# Mutations in a nanobody designed against a bacterial putative pterin-4-alpha-carbinolamine dehydratase

Target, the putative dehydratase: MAADLLSVEEIDEALLTLDGWEVVDDSIRRELEFDDFMEAIDFITRIAVYAEEMDHHPEIRNVYNIVSLALTTHDAGGLTQKDFDLALKIDIEA

Starting nanobody (VHH): DVQLQESGGGLVQAGGSLRLSCAASGSIFSFDMVGWWRQAPGKEREFVARIFSNGRIDLADSVKGRFTISIDSAENTLALQMNRLKPEDTAVYYCFAYESGPYWGQGTQVTVSS

The target site comprises helical residues Glu13, Leu16, Thr17, Gln81, Phe84, Asp85, Leu88, Lys89, Asp91 and Ile92, with loop residues Leu18, Asp19 and Ala94. Numbering is sequential along each chain and follows no antibody scheme. Below, residues belong to the nanobody unless assigned to the target.

Nothing here is measured: all structures and effects on binding are computed predictions. Each step mutates the parent sequence, the best design so far, and only improvements are carried forward.

## 1. p.Phe52Val + p.Gly101Asp

Predicted affinity is far lower with this pair. In the parent sequence, Phe52 in CDR2 rests against target Ile92, and Gly101 in CDR3 grazes target Gln81 and Asp85. The mutant cannot be placed reliably. Valine may cover the hydrophobic surface too poorly, or the new aspartate may repel target Asp85.

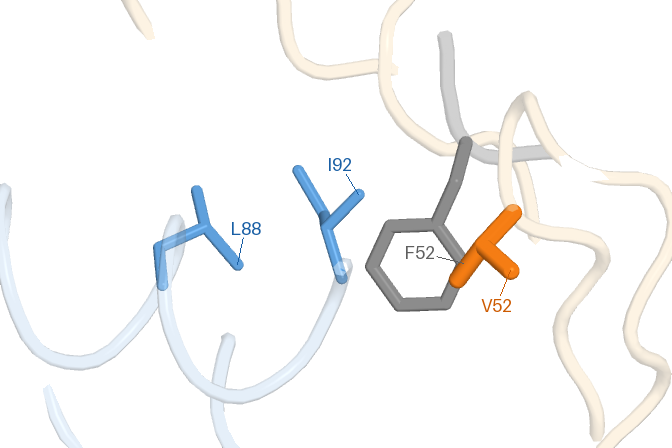
The p.Phe52Val mutation, with the old side chain in gray, the new one in orange and target Leu88 and Ile92 in blue. Here and below, any dashes link polar atoms that lie close in one sampled model; only those that persist from model to model count as bonds in the text.

## 2. p.Met33Ile + p.Phe96Tyr

The modelled interaction gets much weaker. Met33 in CDR1 originally lies against target Leu88, and Phe96 in CDR3 against target Thr17. No dependable complex emerges to show whether isoleucine's branching or tyrosine's hydroxyl is the obstacle.

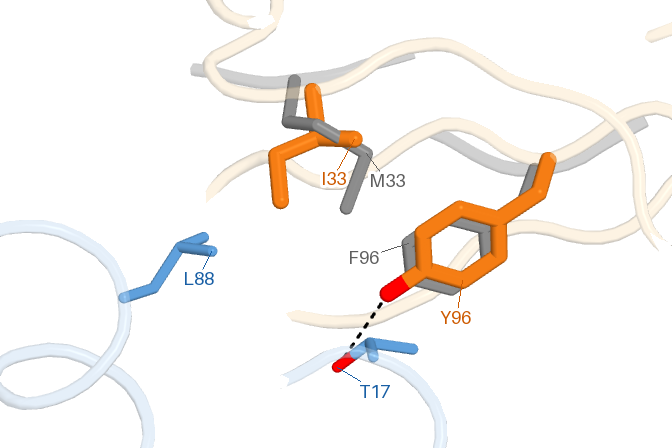
The p.Met33Ile + p.Phe96Tyr pair beside target Thr17 and Leu88.

## 3. p.Met33Asp + p.Pro102Arg

This combination lowers predicted affinity. Where proline only brushes target Gln81, Arg102 in CDR3 hydrogen-bonds to target Thr17 and Gln81 and touches target Ala14. Asp33 still meets target Leu88, but Asp32 loses its packing against target Lys89. The cost of placing a carboxylate against leucine may outweigh the added bonds.

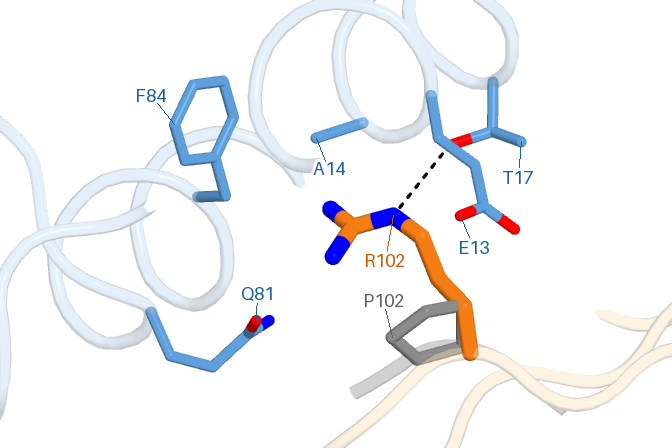
The p.Pro102Arg mutation with target Glu13, Ala14, Thr17, Gln81 and Phe84.

## 4. p.Arg50Tyr

This mutation alone makes the modelled interaction far weaker. Arg50 in CDR2 donates a hydrogen bond to the backbone of target Thr17, and the tyrosine variant has no reliable binding geometry. A rigid, neutral ring probably cannot reproduce arginine's reach and bonding.

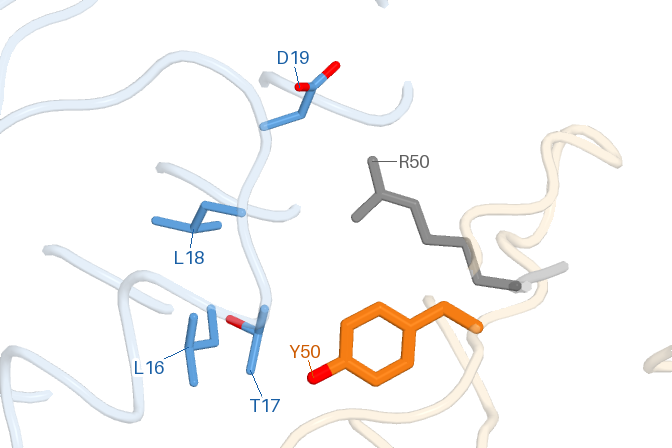
The p.Arg50Tyr mutation beside target Leu16 to Asp19.

## 5. p.Arg50Phe + p.Phe96Ser

Predicted affinity falls sharply. Both original residues engage target Thr17, and the mutant's position on the target is uncertain. Phenylalanine cannot supply arginine's hydrogen bond, which may suffice to explain the loss, although serine could contribute.

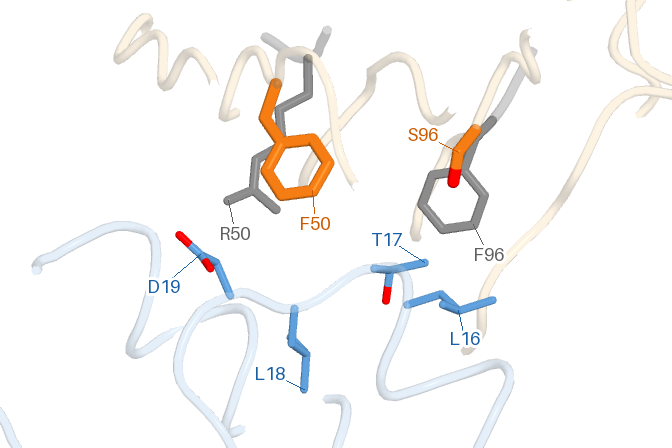
The p.Arg50Phe + p.Phe96Ser pair near target Leu16 to Asp19.

## 6. p.Asn54Phe + p.Pro102Thr

The result is a much weaker modelled interaction. Asn54 in CDR2 sits against target Ile92 and hydrogen-bonds to its backbone, whereas Pro102 is peripheral. Loss of that bond is a plausible cause, but there is no trustworthy mutant complex to examine.

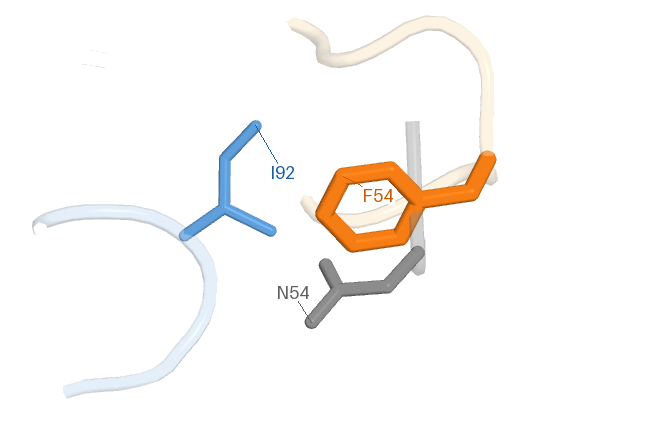
The p.Asn54Phe mutation next to target Ile92.

## 7. p.Ser53Ile + p.Ser100Asn

Predicted affinity is higher, and both mutations enter the parent sequence. Ser53 in CDR2 scarcely reaches target Ile92, whereas isoleucine packs against it. Position 100 in CDR3 only skims target Asp85 before and after. The added hydrophobic contact is the likelier explanation, though it is not tested alone.

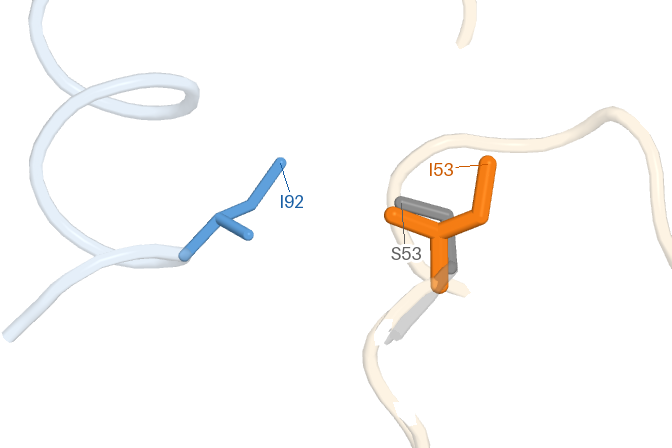
The p.Ser53Ile mutation next to target Ile92.

## 8. p.Phe52Tyr

The modelled interaction gets much stronger, so Tyr52 is retained. Both rings lie against target Asp91 and Ile92. The only new feature is Asp58 approaching target Asp19, a normally unfavorable pairing of like charges. The hydroxyl may suit the polar rim of this patch, but the contacts do not explain the gain.

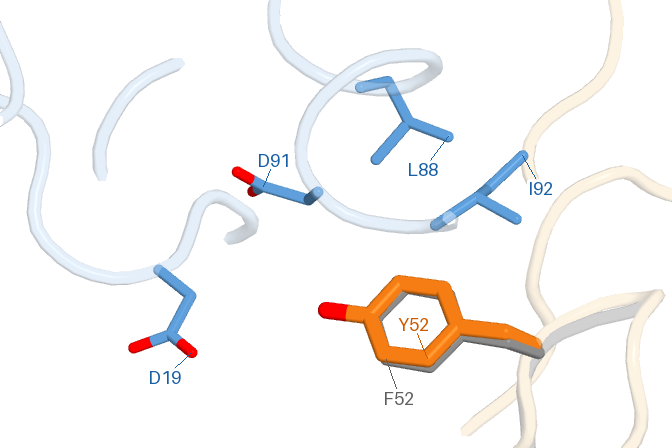
The p.Phe52Tyr mutation among target Asp19, Leu88, Asp91 and Ile92.

## 9. p.Met33Ile + p.Arg50Tyr

Together these give far lower predicted affinity. They replace the methionine touching target Leu88 and the arginine bonded to target Thr17, leaving no convincing complex. Given step 4, the loss of Arg50 could be enough, so the effect of Ile33 remains unresolved.

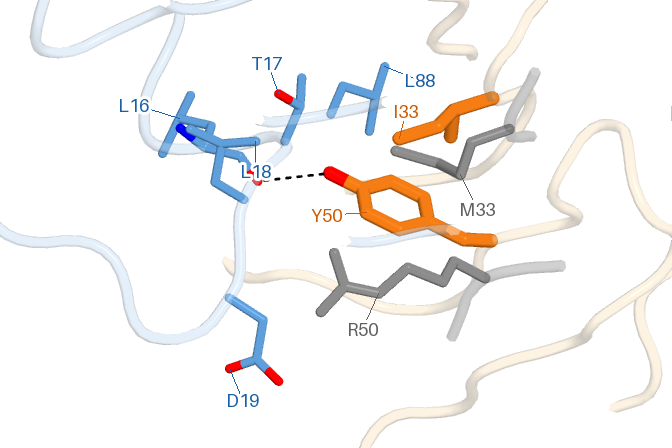
The p.Met33Ile + p.Arg50Tyr pair with target Leu16 to Asp19 and Leu88.

## 10. p.Asp32Glu + p.Arg56Tyr

The modelled interaction weakens greatly. Glu32 in CDR1 keeps the salt bridge to target Lys89 but loses aspartate's packing against target Leu88, Lys89 and Ile92. Tyr56 in CDR2 makes no lasting contact, whereas arginine bonds to the backbone of target Asp91. Tyr52 also loses contact with target Asp91, and Ile53 with target Ile92. This suggests a loosening of CDR2 that new packing between framework Trp104 and target Glu13 cannot offset.

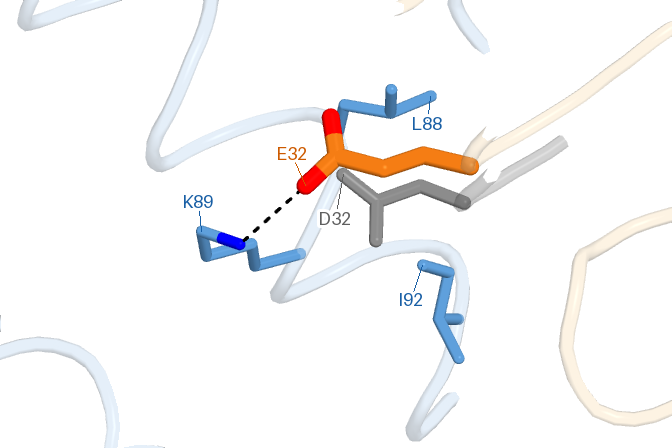
The p.Asp32Glu mutation beside target Leu88, Lys89 and Ile92.

## 11. p.Asn54Tyr + p.Pro102Val

Predicted affinity is much lower. Pro102 has no persistent contact in the parent sequence, while Asn54 bonds to the backbone of target Ile92. The mutant's placement is unreliable, but as in step 6, exchanging that small amide for a ring is the more likely cause.

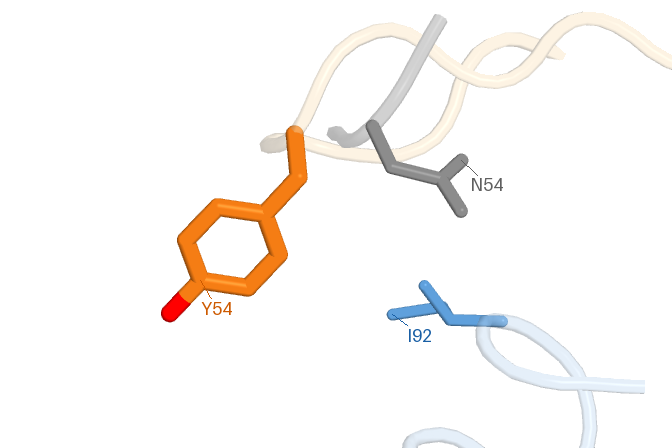
The p.Asn54Tyr mutation next to target Ile92.

## 12. p.Phe31Leu + p.Phe96Val

This pair strengthens the modelled interaction and joins the parent sequence. Neither residue at CDR1 position 31 steadily touches the target. Val96 only grazes target Thr17, and Trp104 stops packing against that residue. Meanwhile, salt bridges form from framework Arg45 to target Glu13 and from Arg50 to target Asp19, and Tyr98 in CDR3 gains a hydrogen bond to the backbone of target Phe84. Less bulk at position 96 may let the nanobody settle into these polar contacts.

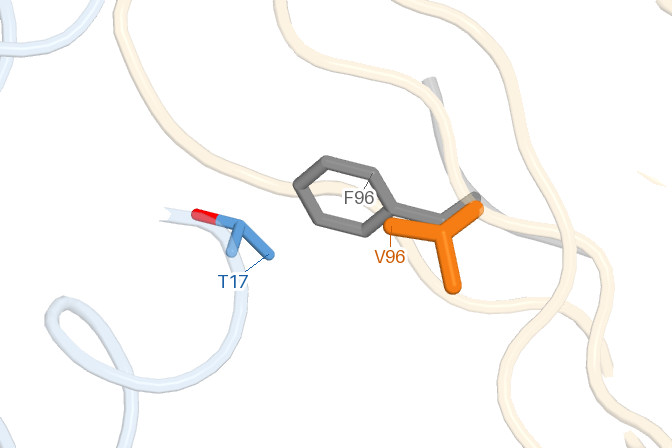
The p.Phe96Val mutation beside target Thr17.

## 13. p.Asn54Trp

Tryptophan here lowers predicted affinity. It only brushes target Tyr50 and Ile92, giving up asparagine's packing and backbone bond at the latter. Arg56 picks up a bond to that backbone, while Asp32 loses packing against target Lys89. This single mutation supports the inference that position 54 needs a compact hydrogen-bonding residue.

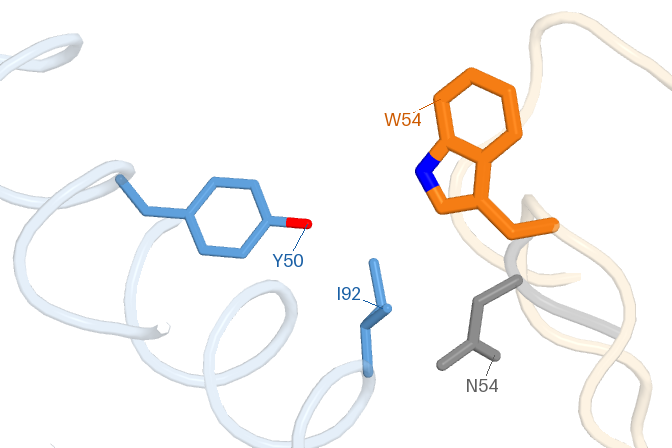
The p.Asn54Trp mutation with target Tyr50 and Ile92.

## 14. p.Tyr52Phe

The modelled interaction gets weaker on this reversal. Ring packing against target Asp91 and Ile92 persists, and Arg56 gains a backbone bond to target Ile92. However, target Asp19 loses both its salt bridge with Arg50 and its proximity to Asp58. The hydroxyl is again favored, perhaps through its influence on how CDR2 sits against the target loop.

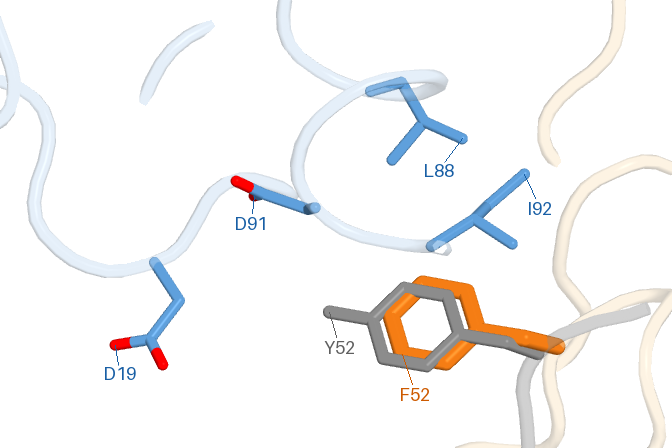
The p.Tyr52Phe mutation among target Asp19, Leu88, Asp91 and Ile92.

## 15. p.Asn100His

Predicted affinity is essentially unchanged, and Asn100 stays. Histidine turns a glancing contact with target Asp85 into a hydrogen bond, and Pro102 now meets target Glu13 and Ala14. Lost packing between Asp32 and target Lys89 may cancel these gains, or the new bond may merely replace one to water.

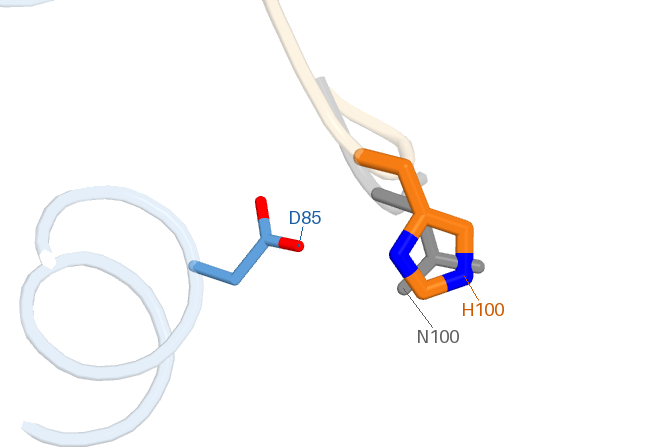
The p.Asn100His mutation beside target Asp85.

## 16. p.Tyr98Met

Methionine gives a weaker modelled interaction. Tyr98 hydrogen-bonds to target Gln81 and Asp85 and to the backbone of target Phe84 and Asp85, while resting on target Asp85 and Leu88. Met98 offers only packing against target Thr17 and Leu88. Trp104 regains target Thr17, but Asp32 no longer packs against target Lys89. A flexible chain apparently cannot replace the ring and its bonds together.

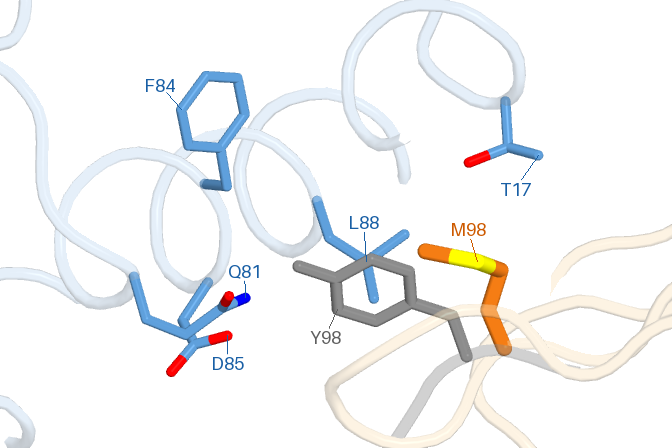
The p.Tyr98Met mutation with target Thr17, Gln81, Phe84, Asp85 and Leu88.

## 17. p.Asp32Glu + p.Tyr98Phe

The modelled interaction stays about level, and neither mutation is kept. Phe98 lacks tyrosine's hydrogen bonds but lies against target Phe84, Asp85 and Leu88. Glu32 retains the bridge to target Lys89 and contact with target Leu88, though it and Ile53 lose target Ile92. Pro102 gains packing against target Glu13, Ala14 and Thr17. The ring at position 98 may therefore matter more than its hydroxyl. Tolerance of Glu32 here also points to p.Arg56Tyr as the likelier liability in step 10.

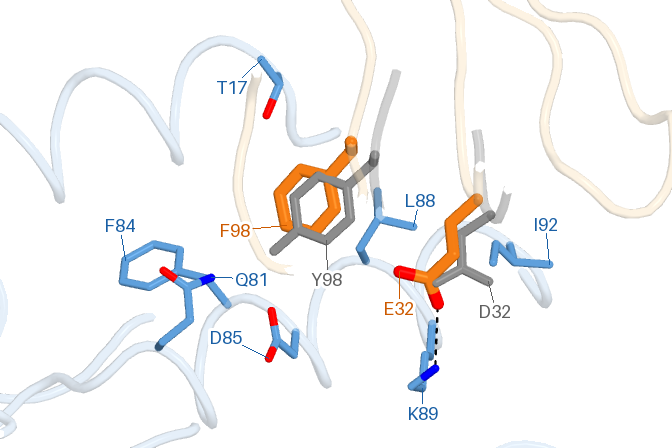
The p.Asp32Glu + p.Tyr98Phe pair with target residues including Phe84, Asp85, Leu88, Lys89 and Ile92.

## 18. p.Val96Phe + p.Asn100Thr

Predicted affinity drops. Phe96 and Trp104 pack against target Thr17 again, but the salt bridges from Arg45 and Arg50 disappear, as does the contact of Trp104 with target Leu16. Thr100 loses asparagine's faint contacts. This mirrors step 12 and suggests that bulk at position 96 obstructs the bridges, although neither step isolates it.

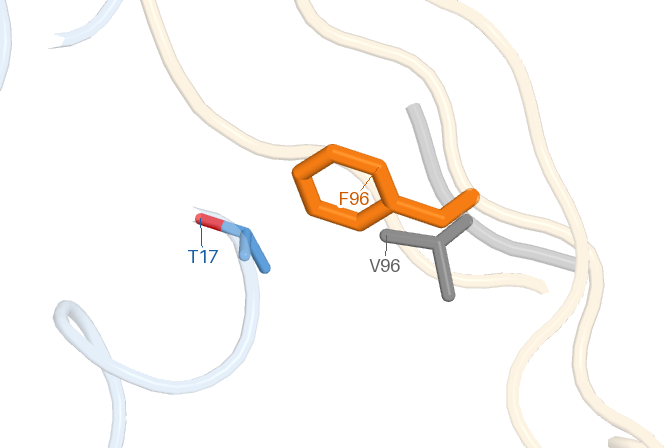
The p.Val96Phe mutation beside target Thr17.

## 19. p.Tyr98Trp

Tryptophan leaves predicted affinity about the same, so Tyr98 remains. The indole trades tyrosine's hydrogen bonds for packing against target Ala14, Thr17, Leu18, Phe84 and Leu88. Arg45 gains contact with target Leu16, and Pro102 and Trp104 with target Thr17, while Asp32 loses packing against target Lys89. Broader nonpolar contact seems to compensate for the missing bonds.

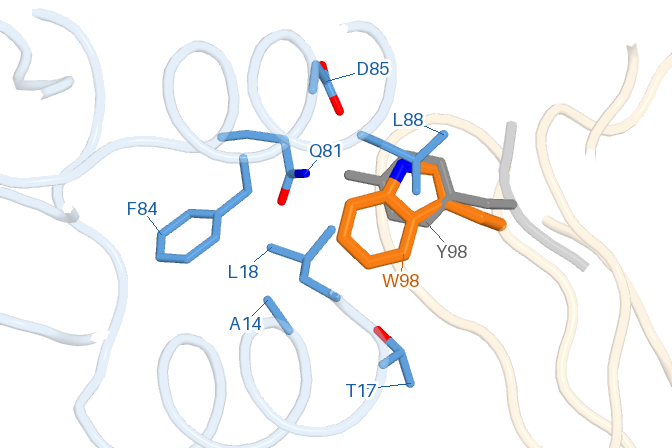
The p.Tyr98Trp mutation with target residues including Ala14, Thr17, Leu18, Phe84 and Leu88.

## The resulting design and what the predictions favor

The best design comes from step 12 and carries p.Phe31Leu + p.Phe52Tyr + p.Ser53Ile + p.Phe96Val + p.Ser100Asn. Its predicted affinity is far higher than that of the starting nanobody, and its interface is modelled with confidence.

Final nanobody: DVQLQESGGGLVQAGGSLRLSCAASGSIFSLDMVGWWRQAPGKEREFVARIYINGRIDLADSVKGRFTISIDSAENTLALQMNRLKPEDTAVYYCVAYENGPYWGQGTQVTVSS

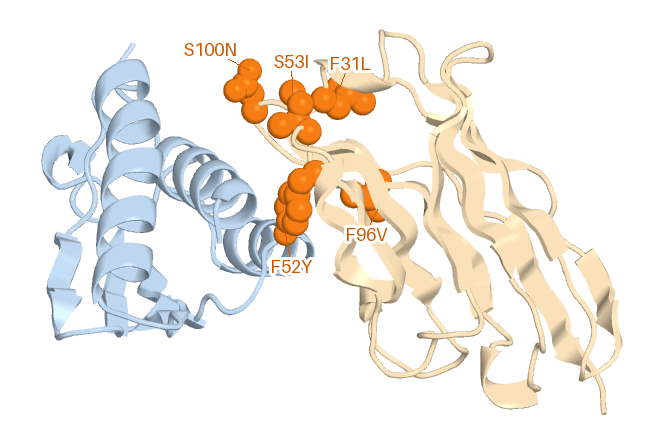
The whole final complex, with the target in pale blue, the nanobody in pale orange and side chains that differ from the start as orange spheres.

Around target Asp91 and Ile92, the predictions favor a CDR2 that combines packing with backbone hydrogen bonds: tyrosine at 52, a compact amide at 54 and, less certainly, a hydrophobic residue at 53 and arginine at 56. Nearby, an acidic residue at 32 pairs with target Lys89. Position 98 does best with an aromatic ring against target Leu88, and tyrosine, tryptophan and probably phenylalanine serve comparably.

Along target Glu13 to Asp19, the favored design uses Arg45 and Arg50 for salt bridges, apparently helped by the small, nonpolar Val96. Arg50 also bonds to the backbone of target Thr17, Met33 now rests on that residue, and framework Trp37, which is never varied, holds target Leu16 and Thr17.

The predictions argue against aromatic residues at 50 and 54, removal of the hydroxyl at 52, and methionine at 98. Paired mutations also cast doubt on replacing Met33 or Arg56 and on a bulky ring at 96. Extra hydrogen bonds from positions 100 and 102 bring no net predicted gain in the variants tried, so preserving the central contacts takes priority.